Scientist: Which surface of the target does this minibinder cover? The target is universal stress protein UspA from a Clostridiaceae bacterium.

Target sequence: MNTYRSVLVCVTQQKSCERLIKAGAGLKRKDGTLYVIHVTKENWNFVDNHKDGKALEYLYNQAKSHGADLTILNSDKIPETIAQFAQHYEIELIIAGEGPKGSDNLFIKRLSSLLEGTETEIQIIPS

Starting binder: DNVIKKYRKDLEEIAKLLKEGKKEDAKKVIRKLIKKMQFTFKDMIVILLIYYLFYGGITPDELLEIIKQ

The predicted pose of the binder on its target:
């Protein structure tokens, strides 16, 4: 089993969040750092949408329970934002989930392209 | 602690508006505040306090006691 000093978990859905965070915790060295990032194009608006608040609470609690640093960002350029975060924190492993209906090939291709030439590995965790 | 102190005046304003039944005014204050916050781990505590306050998970008086500490 490979172990990493820094693991970045990219989350997009509540249920896959727990599964992905657990996978990252399992691949991380005991003295390593676990990061969780969620990048969304939409602003969080829990005063008009109670579901946004519940999703936020769930994500916070999942990150907290695994001792992860949580970052939530608003950006139209999701792969670029994640790549910049990964380069800044010298992430060794990025974990992402498989998209519903296989719609995420462009995301992974773009992210891989942006990290080309770096030591950062990407692992896709199947549904 | 330091992040709660940073937002103390905003939290007190929101609590006051909700105690007075001025929910639409509270929404406007919350929307402006959230747009300016980064959602880092520490800021998330403040955001969750506002969420609980707005949806009744804590009362305004309970929030005011929390931010006193």
């Amino acid at each position: 089993m490979n172990t990493y000093r820094s693991v970045l978990v990219c989350v997009t859905q509540q249920k896959s969040c727990e599964r992905l965070i657990k996978a990252g915790a399992g691949l991380k060295r005991k003295d390593g750092t676990l990061y969780v990032i969620h990048v969304t194009k939409e602003n969080w608006n829990f005063v008009d949408n109670h579901k946004d608040g519940k999703a936020l609470e769930y994500l916070y609690n999942q990150a907290k329970s695994h001792g992860a640093d949580l970052t939530i960002l608003n950006s139209d350029k999701i792969p670029e934002t994640i790549a910049q975060f990964a380069q800044h924190y010298e992430i060794e492993l990025i974990i992402a989930g498989e998209g519903p209906k296989g719609s995420d090939n462009l995301f992974i291709k773009r992210l891989s392209s942006l990290l080309e030439g770096t030591e950062t590995e990407i692992q896709i965790i199947p549904s | 602690d330091n992040v709660i102190k940073k937002y103390r005046k905003d939290l007190e304003e929101i609590a006051k508006l909700l105690k007075e039944g001025k929910k639409e005014d509270a929404k406007k204050v919350i929307r402006k505040l959230i747009k300016k916050m980064q959602f880092t781990f520490k800021d998330m505590i403040v955001i969750l306090l506002i969420y609980y306050l707005f949806y009744g998970g804590i009362t305004p008086d309970e929030l005011l006691e929390i931010i006193k500490q």

Colleague: It covers a loop rich in hydrophobic residues, the following helix and the edge of a strand. The binder's second helix lies against target F46 and V47, its third runs along target H50, L56, E57 and Y60, and its backbone pairs with target L70 and I72. These structures and all the outcomes are predictions, with no measurements behind them.

Scientist: Call the best design so far the parent. What does D43→N + L48→I do to the binder?

Colleague: It is predicted to be beneficial and becomes the parent. In the third helix, I48 keeps leucine's contact with target Y60 but drops E57. Neither residue at 43 engages the target steadily, so the contacts leave the gain unexplained.

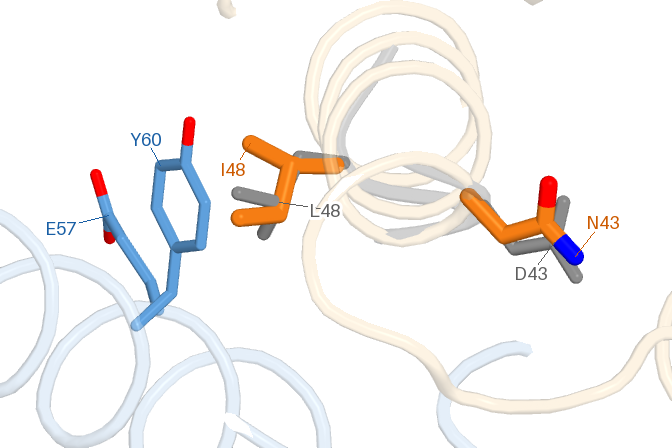
D43→N + L48→I near target E57 and Y60, with old side chains gray, new ones orange and target residues blue. In every panel, a dashed line is a polar contact in that particular model; some don't hold up in repeat predictions, and the text doesn't count them.

Scientist: What about Y51→T + Y55→N?

Colleague: That scores far below the parent. Both tyrosines lay against target F46 and H50 and supplied hydrogen bonds. The variant cannot be placed reliably, perhaps because short polar side chains cannot cover those rings.

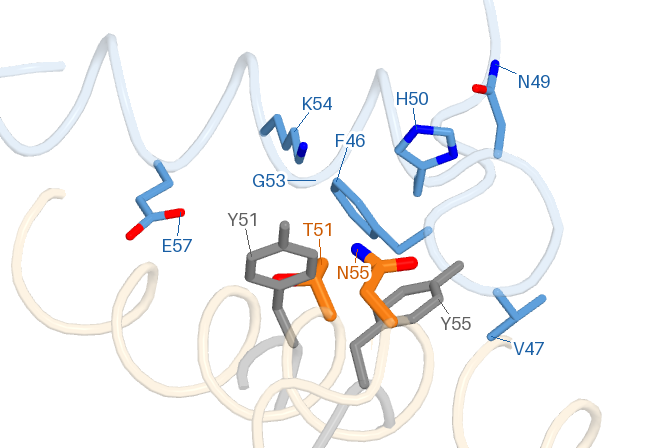
Y51→T + Y55→N beside target F46 and H50.

Scientist: And F39→V + I47→Y?

Colleague: The prediction is deleterious. V39 keeps the backbone bond to target I72 but loses phenylalanine's reach to W44 and L56. The larger Y47 touches both, apparently without compensating.

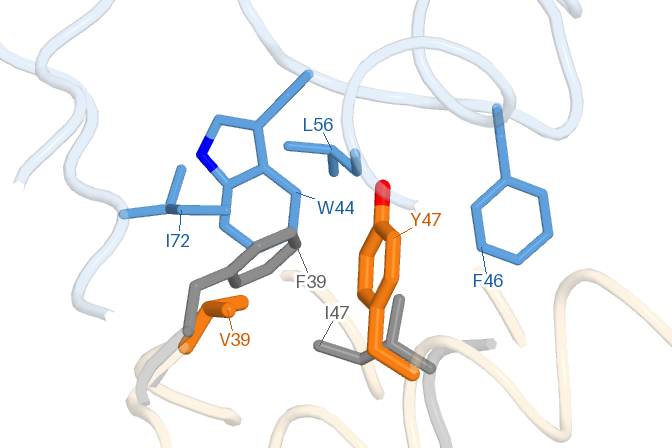
F39→V + I47→Y among target W44, F46, L56 and I72.

Scientist: How does F54→N + Y55→H fare?

Colleague: It scores below the parent. N54 adds a hydrogen bond to the backbone of target V47, while H55 loses tyrosine's bonds to the backbone of F46 and H50. This loop may prefer larger aromatic partners.

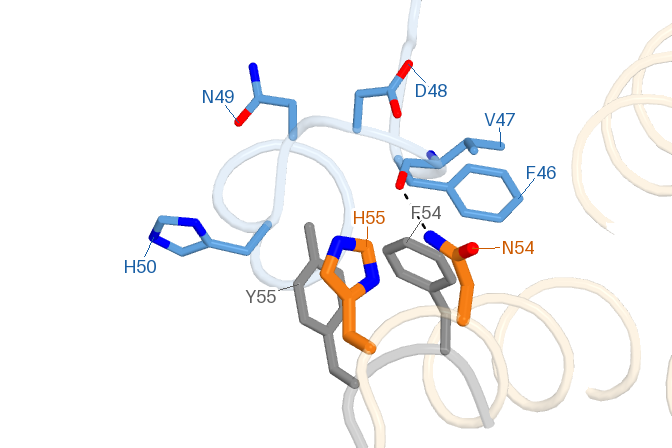
F54→N + Y55→H along target F46, V47 and H50.

Scientist: What happens with M44→F + I48→H?

Colleague: It is predicted to be strongly deleterious, with no dependable binding pose. Flexible M44 nestled among target L56, Y60, L70 and I72, and I48 touched Y60. Rigid rings may crowd that space.

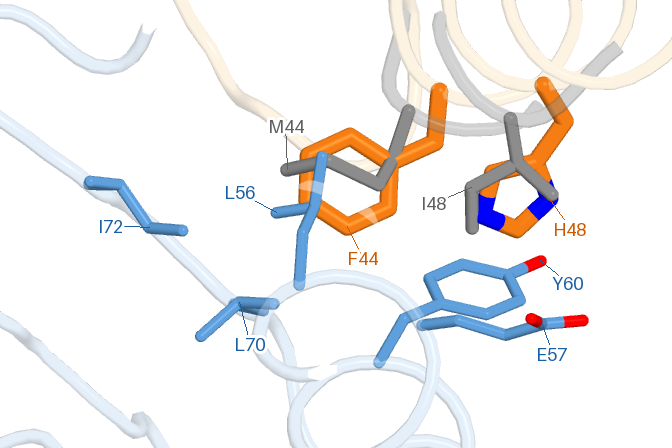
M44→F + I48→H near target L56, Y60, L70 and I72.

Scientist: And the round with Q38→F + F41→Y?

Colleague: This pair scores above the parent and is carried forward. Q38 had no stable partner, whereas F38 meets target W44, I72, L73 and N74. The binder shifts, and its loop residue 41 leaves target Y60, K64 and L70 for L73, F85, H88 and Y89. The new aromatic packing plausibly outweighs the contacts binder F39 gives up.

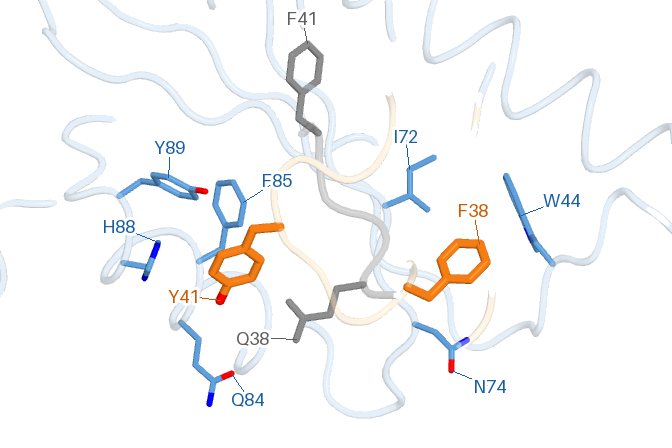
Q38→F + F41→Y near target W44, N74, F85 and Y89, with the old binder overlaid on the new pose.

Scientist: What of F39→K + M44→A + Y51→I?

Colleague: It falls far below the parent, and its placement is uncertain. F39 only grazed the target, but M44 lay between the target's helix and strand, and Y51 bonded to target H50. No single substitution can be blamed.

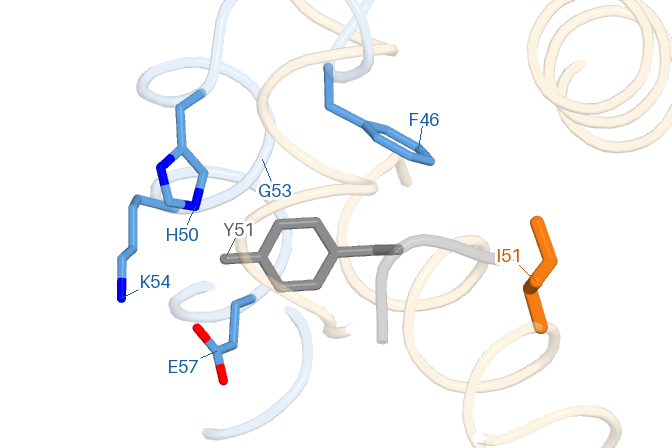
Y51→I near target F46 and H50, with the variant overlaid on the earlier pose.

Scientist: How about Y51→I + G57→K?

Colleague: That is predicted to be deleterious. K57, in a binder loop, forms a salt bridge with target E57 that glycine could not. I51 still touches target F46 but loses H50 and its hydrogen bond, which seems to cost more.

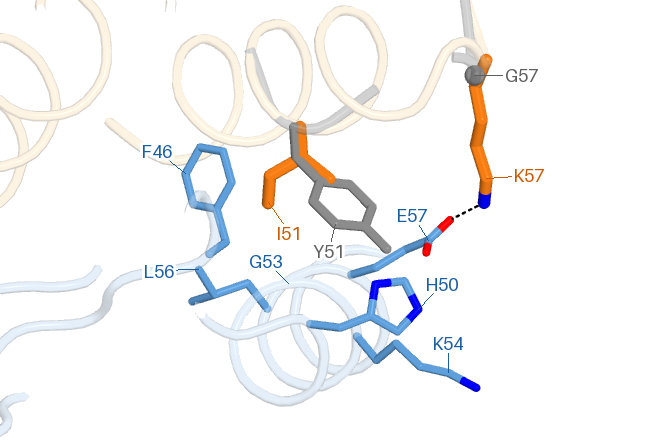
Y51→I + G57→K beside target F46, H50 and E57.

Scientist: And Y51→I + L53→H?

Colleague: It scores far below the parent, with no trustworthy pose. The tyrosine facing target H50 is gone again. L53 had no lasting target contact, so histidine there might disturb the binder itself.

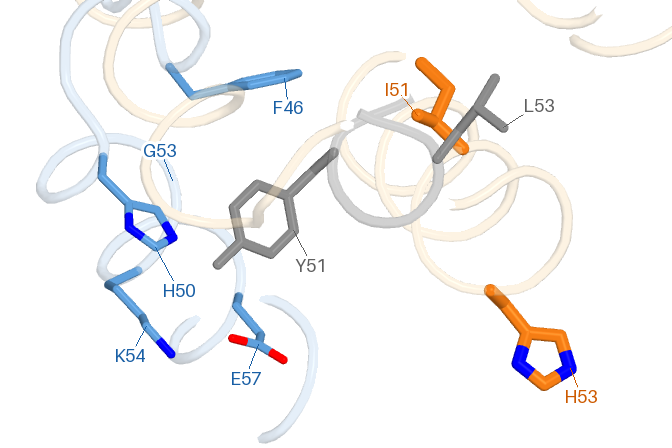
Y51→I + L53→H near target F46 and H50, with the variant superimposed on the earlier pose.

Scientist: What does F38→D + N43→R give?

Colleague: A deleterious prediction. D38 loses the ring's packing around target W44 and I72, and R43 loses asparagine's hold on target T71 and I72. Neither charged residue finds a steady partner, and binder Y41 leaves target F85 and H88.

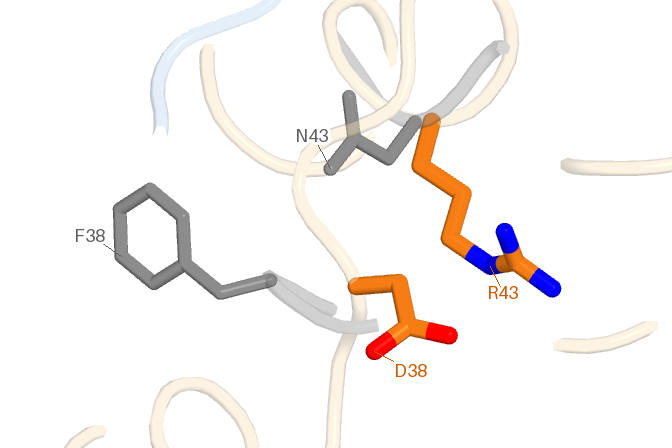
F38→D + N43→R, with the old binder overlaid on the new pose.

Scientist: What about M44→A + Y52→R + G57→K?

Colleague: It scores far above the parent and replaces it. A44 gives up most of methionine's packing but gains a backbone bond to target L70, perhaps because a small side chain allows a closer approach. R52 turns tyrosine's hydrogen bond with target E57 into a salt bridge and also bonds to N61. K57 adds another bridge to that acid, though the credit cannot be divided among the three.

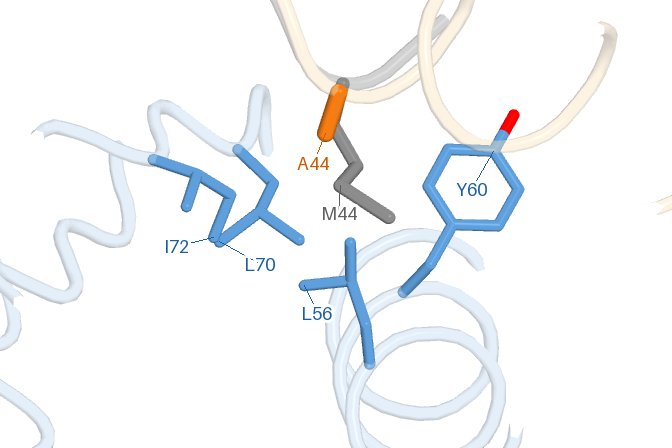
M44→A among target L56, Y60, L70 and I72.

Scientist: And R31→F + I48→V?

Colleague: This is predicted to be neutral, so the parent stays. Like isoleucine, V48 touches target L56, E57 and Y60. F31 loses arginine's salt bridge to target D48 and only brushes N45, suggesting that the bridge is dispensable.

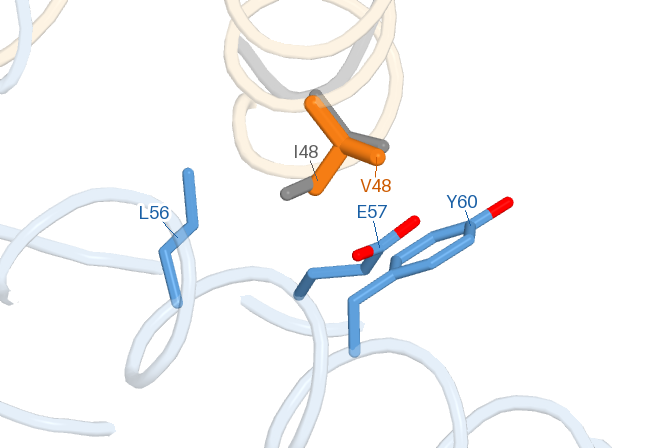
I48→V against target L56, E57 and Y60.

Scientist: How does A44→M + Y51→F do?

Colleague: It lands far below the parent. Methionine regains target L56 and I72 but forfeits the backbone bond to L70. F51 keeps the ring packing yet lacks the hydroxyl that bonded to target H50. Either loss could matter.

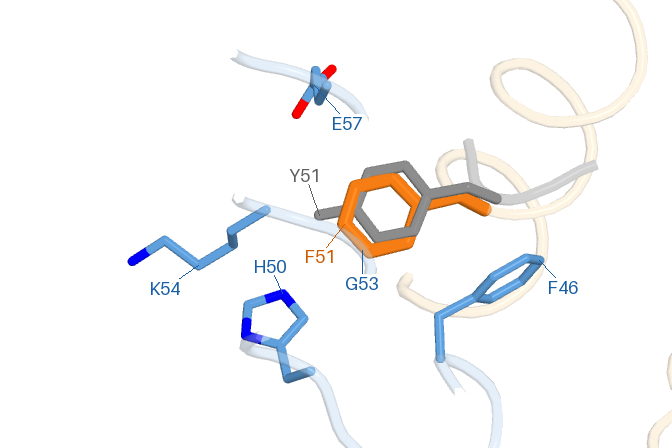
Y51→F beside target F46, H50 and G53.

Scientist: What comes of I45→V + Y51→D?

Colleague: The prediction is strongly deleterious, and no reliable pose emerges. Valine shortens a side chain that touched target Y60. Aspartate removes the ring at 51 and may be repelled by target E57.

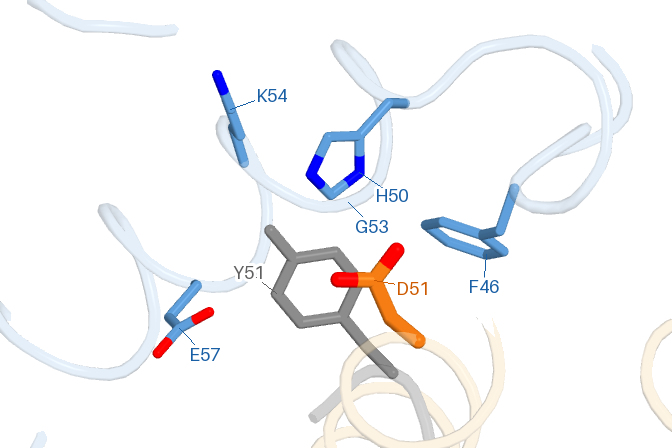
Y51→D near target F46, H50 and E57.

Scientist: And K42→V + I48→Y?

Colleague: That round scores far below the parent. K42 lay against target Y35 and Y89, formed a salt bridge with D69 and bonded to T71, whereas valine merely skims the strand. Y48 keeps target E57 and Y60 but loses L56, possibly through its bulk.

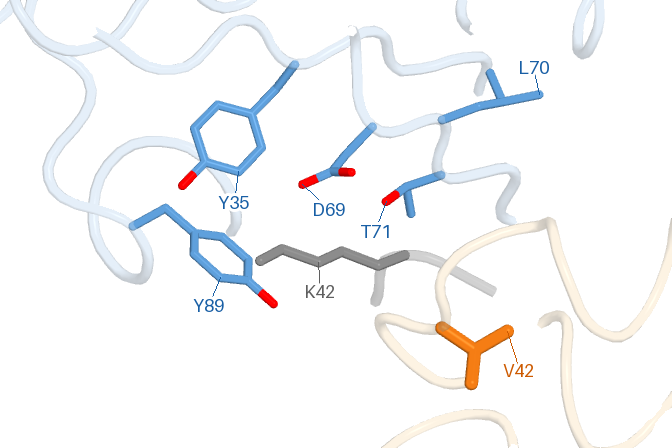
K42→V among target Y35, D69, T71 and Y89.

Scientist: What about Y41→K + Y51→F?

Colleague: It is predicted to be strongly deleterious. K41 keeps only target Y89, losing L73, F85 and H88, a patch that probably wants a flat ring. F51 again cannot hydrogen-bond to target H50.

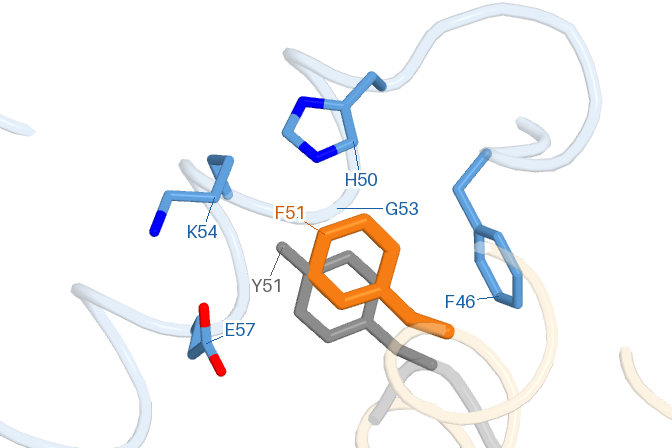
Y51→F near target F46, H50 and K54.

Scientist: How does Y41→F + A44→S + Y51→I compare?

Colleague: It scores below the parent. F41 retains tyrosine's partners, and S44 keeps the backbone bond to target L70 while adding another hydrogen bond. I51 loses target H50 and E57, making it the likeliest cause, although it is not isolated.

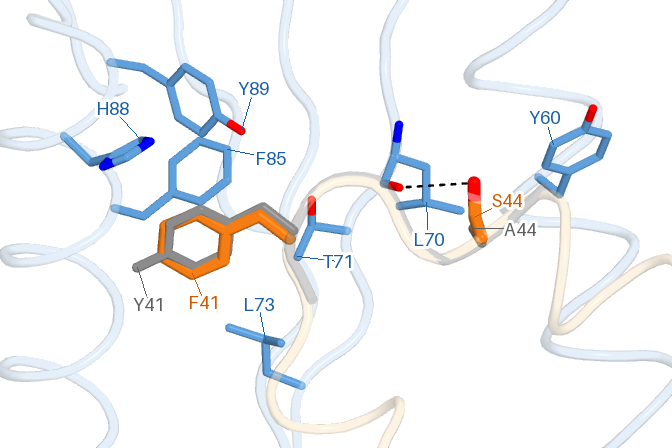
Y41→F + A44→S near target Y60, L70, F85 and Y89.

Scientist: And Y41→S + R52→H?

Colleague: This pair is predicted to be strongly deleterious. S41 bonds to target Y89 but gives up the aromatic packing. H52 hydrogen-bonds to target E57, without arginine's salt bridge or its reach to N61. Those polar contacts appear to be poor replacements.

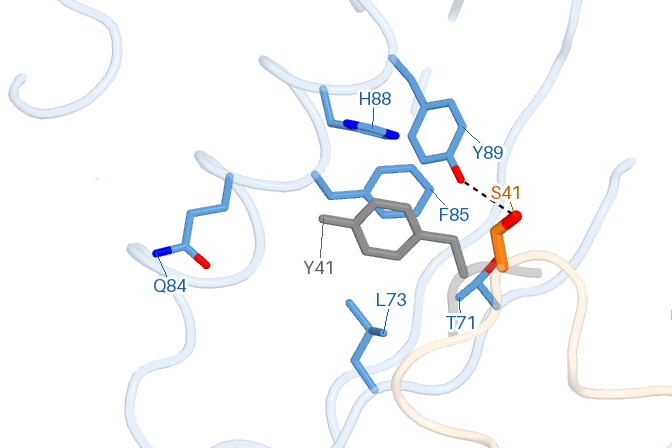
Y41→S beside target L73, F85, H88 and Y89.

Scientist: Which design is best overall?

Colleague: The one carrying Q38→F + F41→Y + D43→N + M44→A + L48→I + Y52→R + G57→K. It scores far above the start, and its interface is predicted with confidence.

Its sequence: DNVIKKYRKDLEEIAKLLKEGKKEDAKKVIRKLIKKMFFTYKNAIVIILIYRLFYGKITPDELLEIIKQ

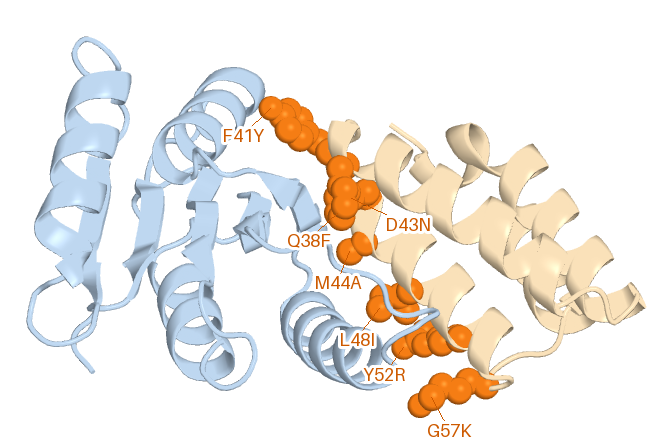
The whole final complex, with the target pale blue, the binder pale orange and side chains that differ from the start as orange spheres.

Scientist: So what does this target want from a binder?

Colleague: The predictions favor aromatic side chains at both ends of the site. Binder Y51 and Y55 cover target F46 and H50, with Y51 apparently needing both ring and hydroxyl. Binder F38 lies along target I72 to N74, and a ring at binder 41 meets target F85, H88 and Y89.

Between them, the predictions favor a small residue at binder 44, pairing backbones with target L70, and isoleucine or valine at 48 against target L56 and Y60. Positive charges suit two target acids, with binder K42 facing D69, and binder R52 and K57 facing E57.

Because the substitutions came in groups, these preferences are inferences. The predictions argue against small or charged replacements for the binder's aromatic anchors, rings at 44 or 48, and losing the positive charge at 42 or 52.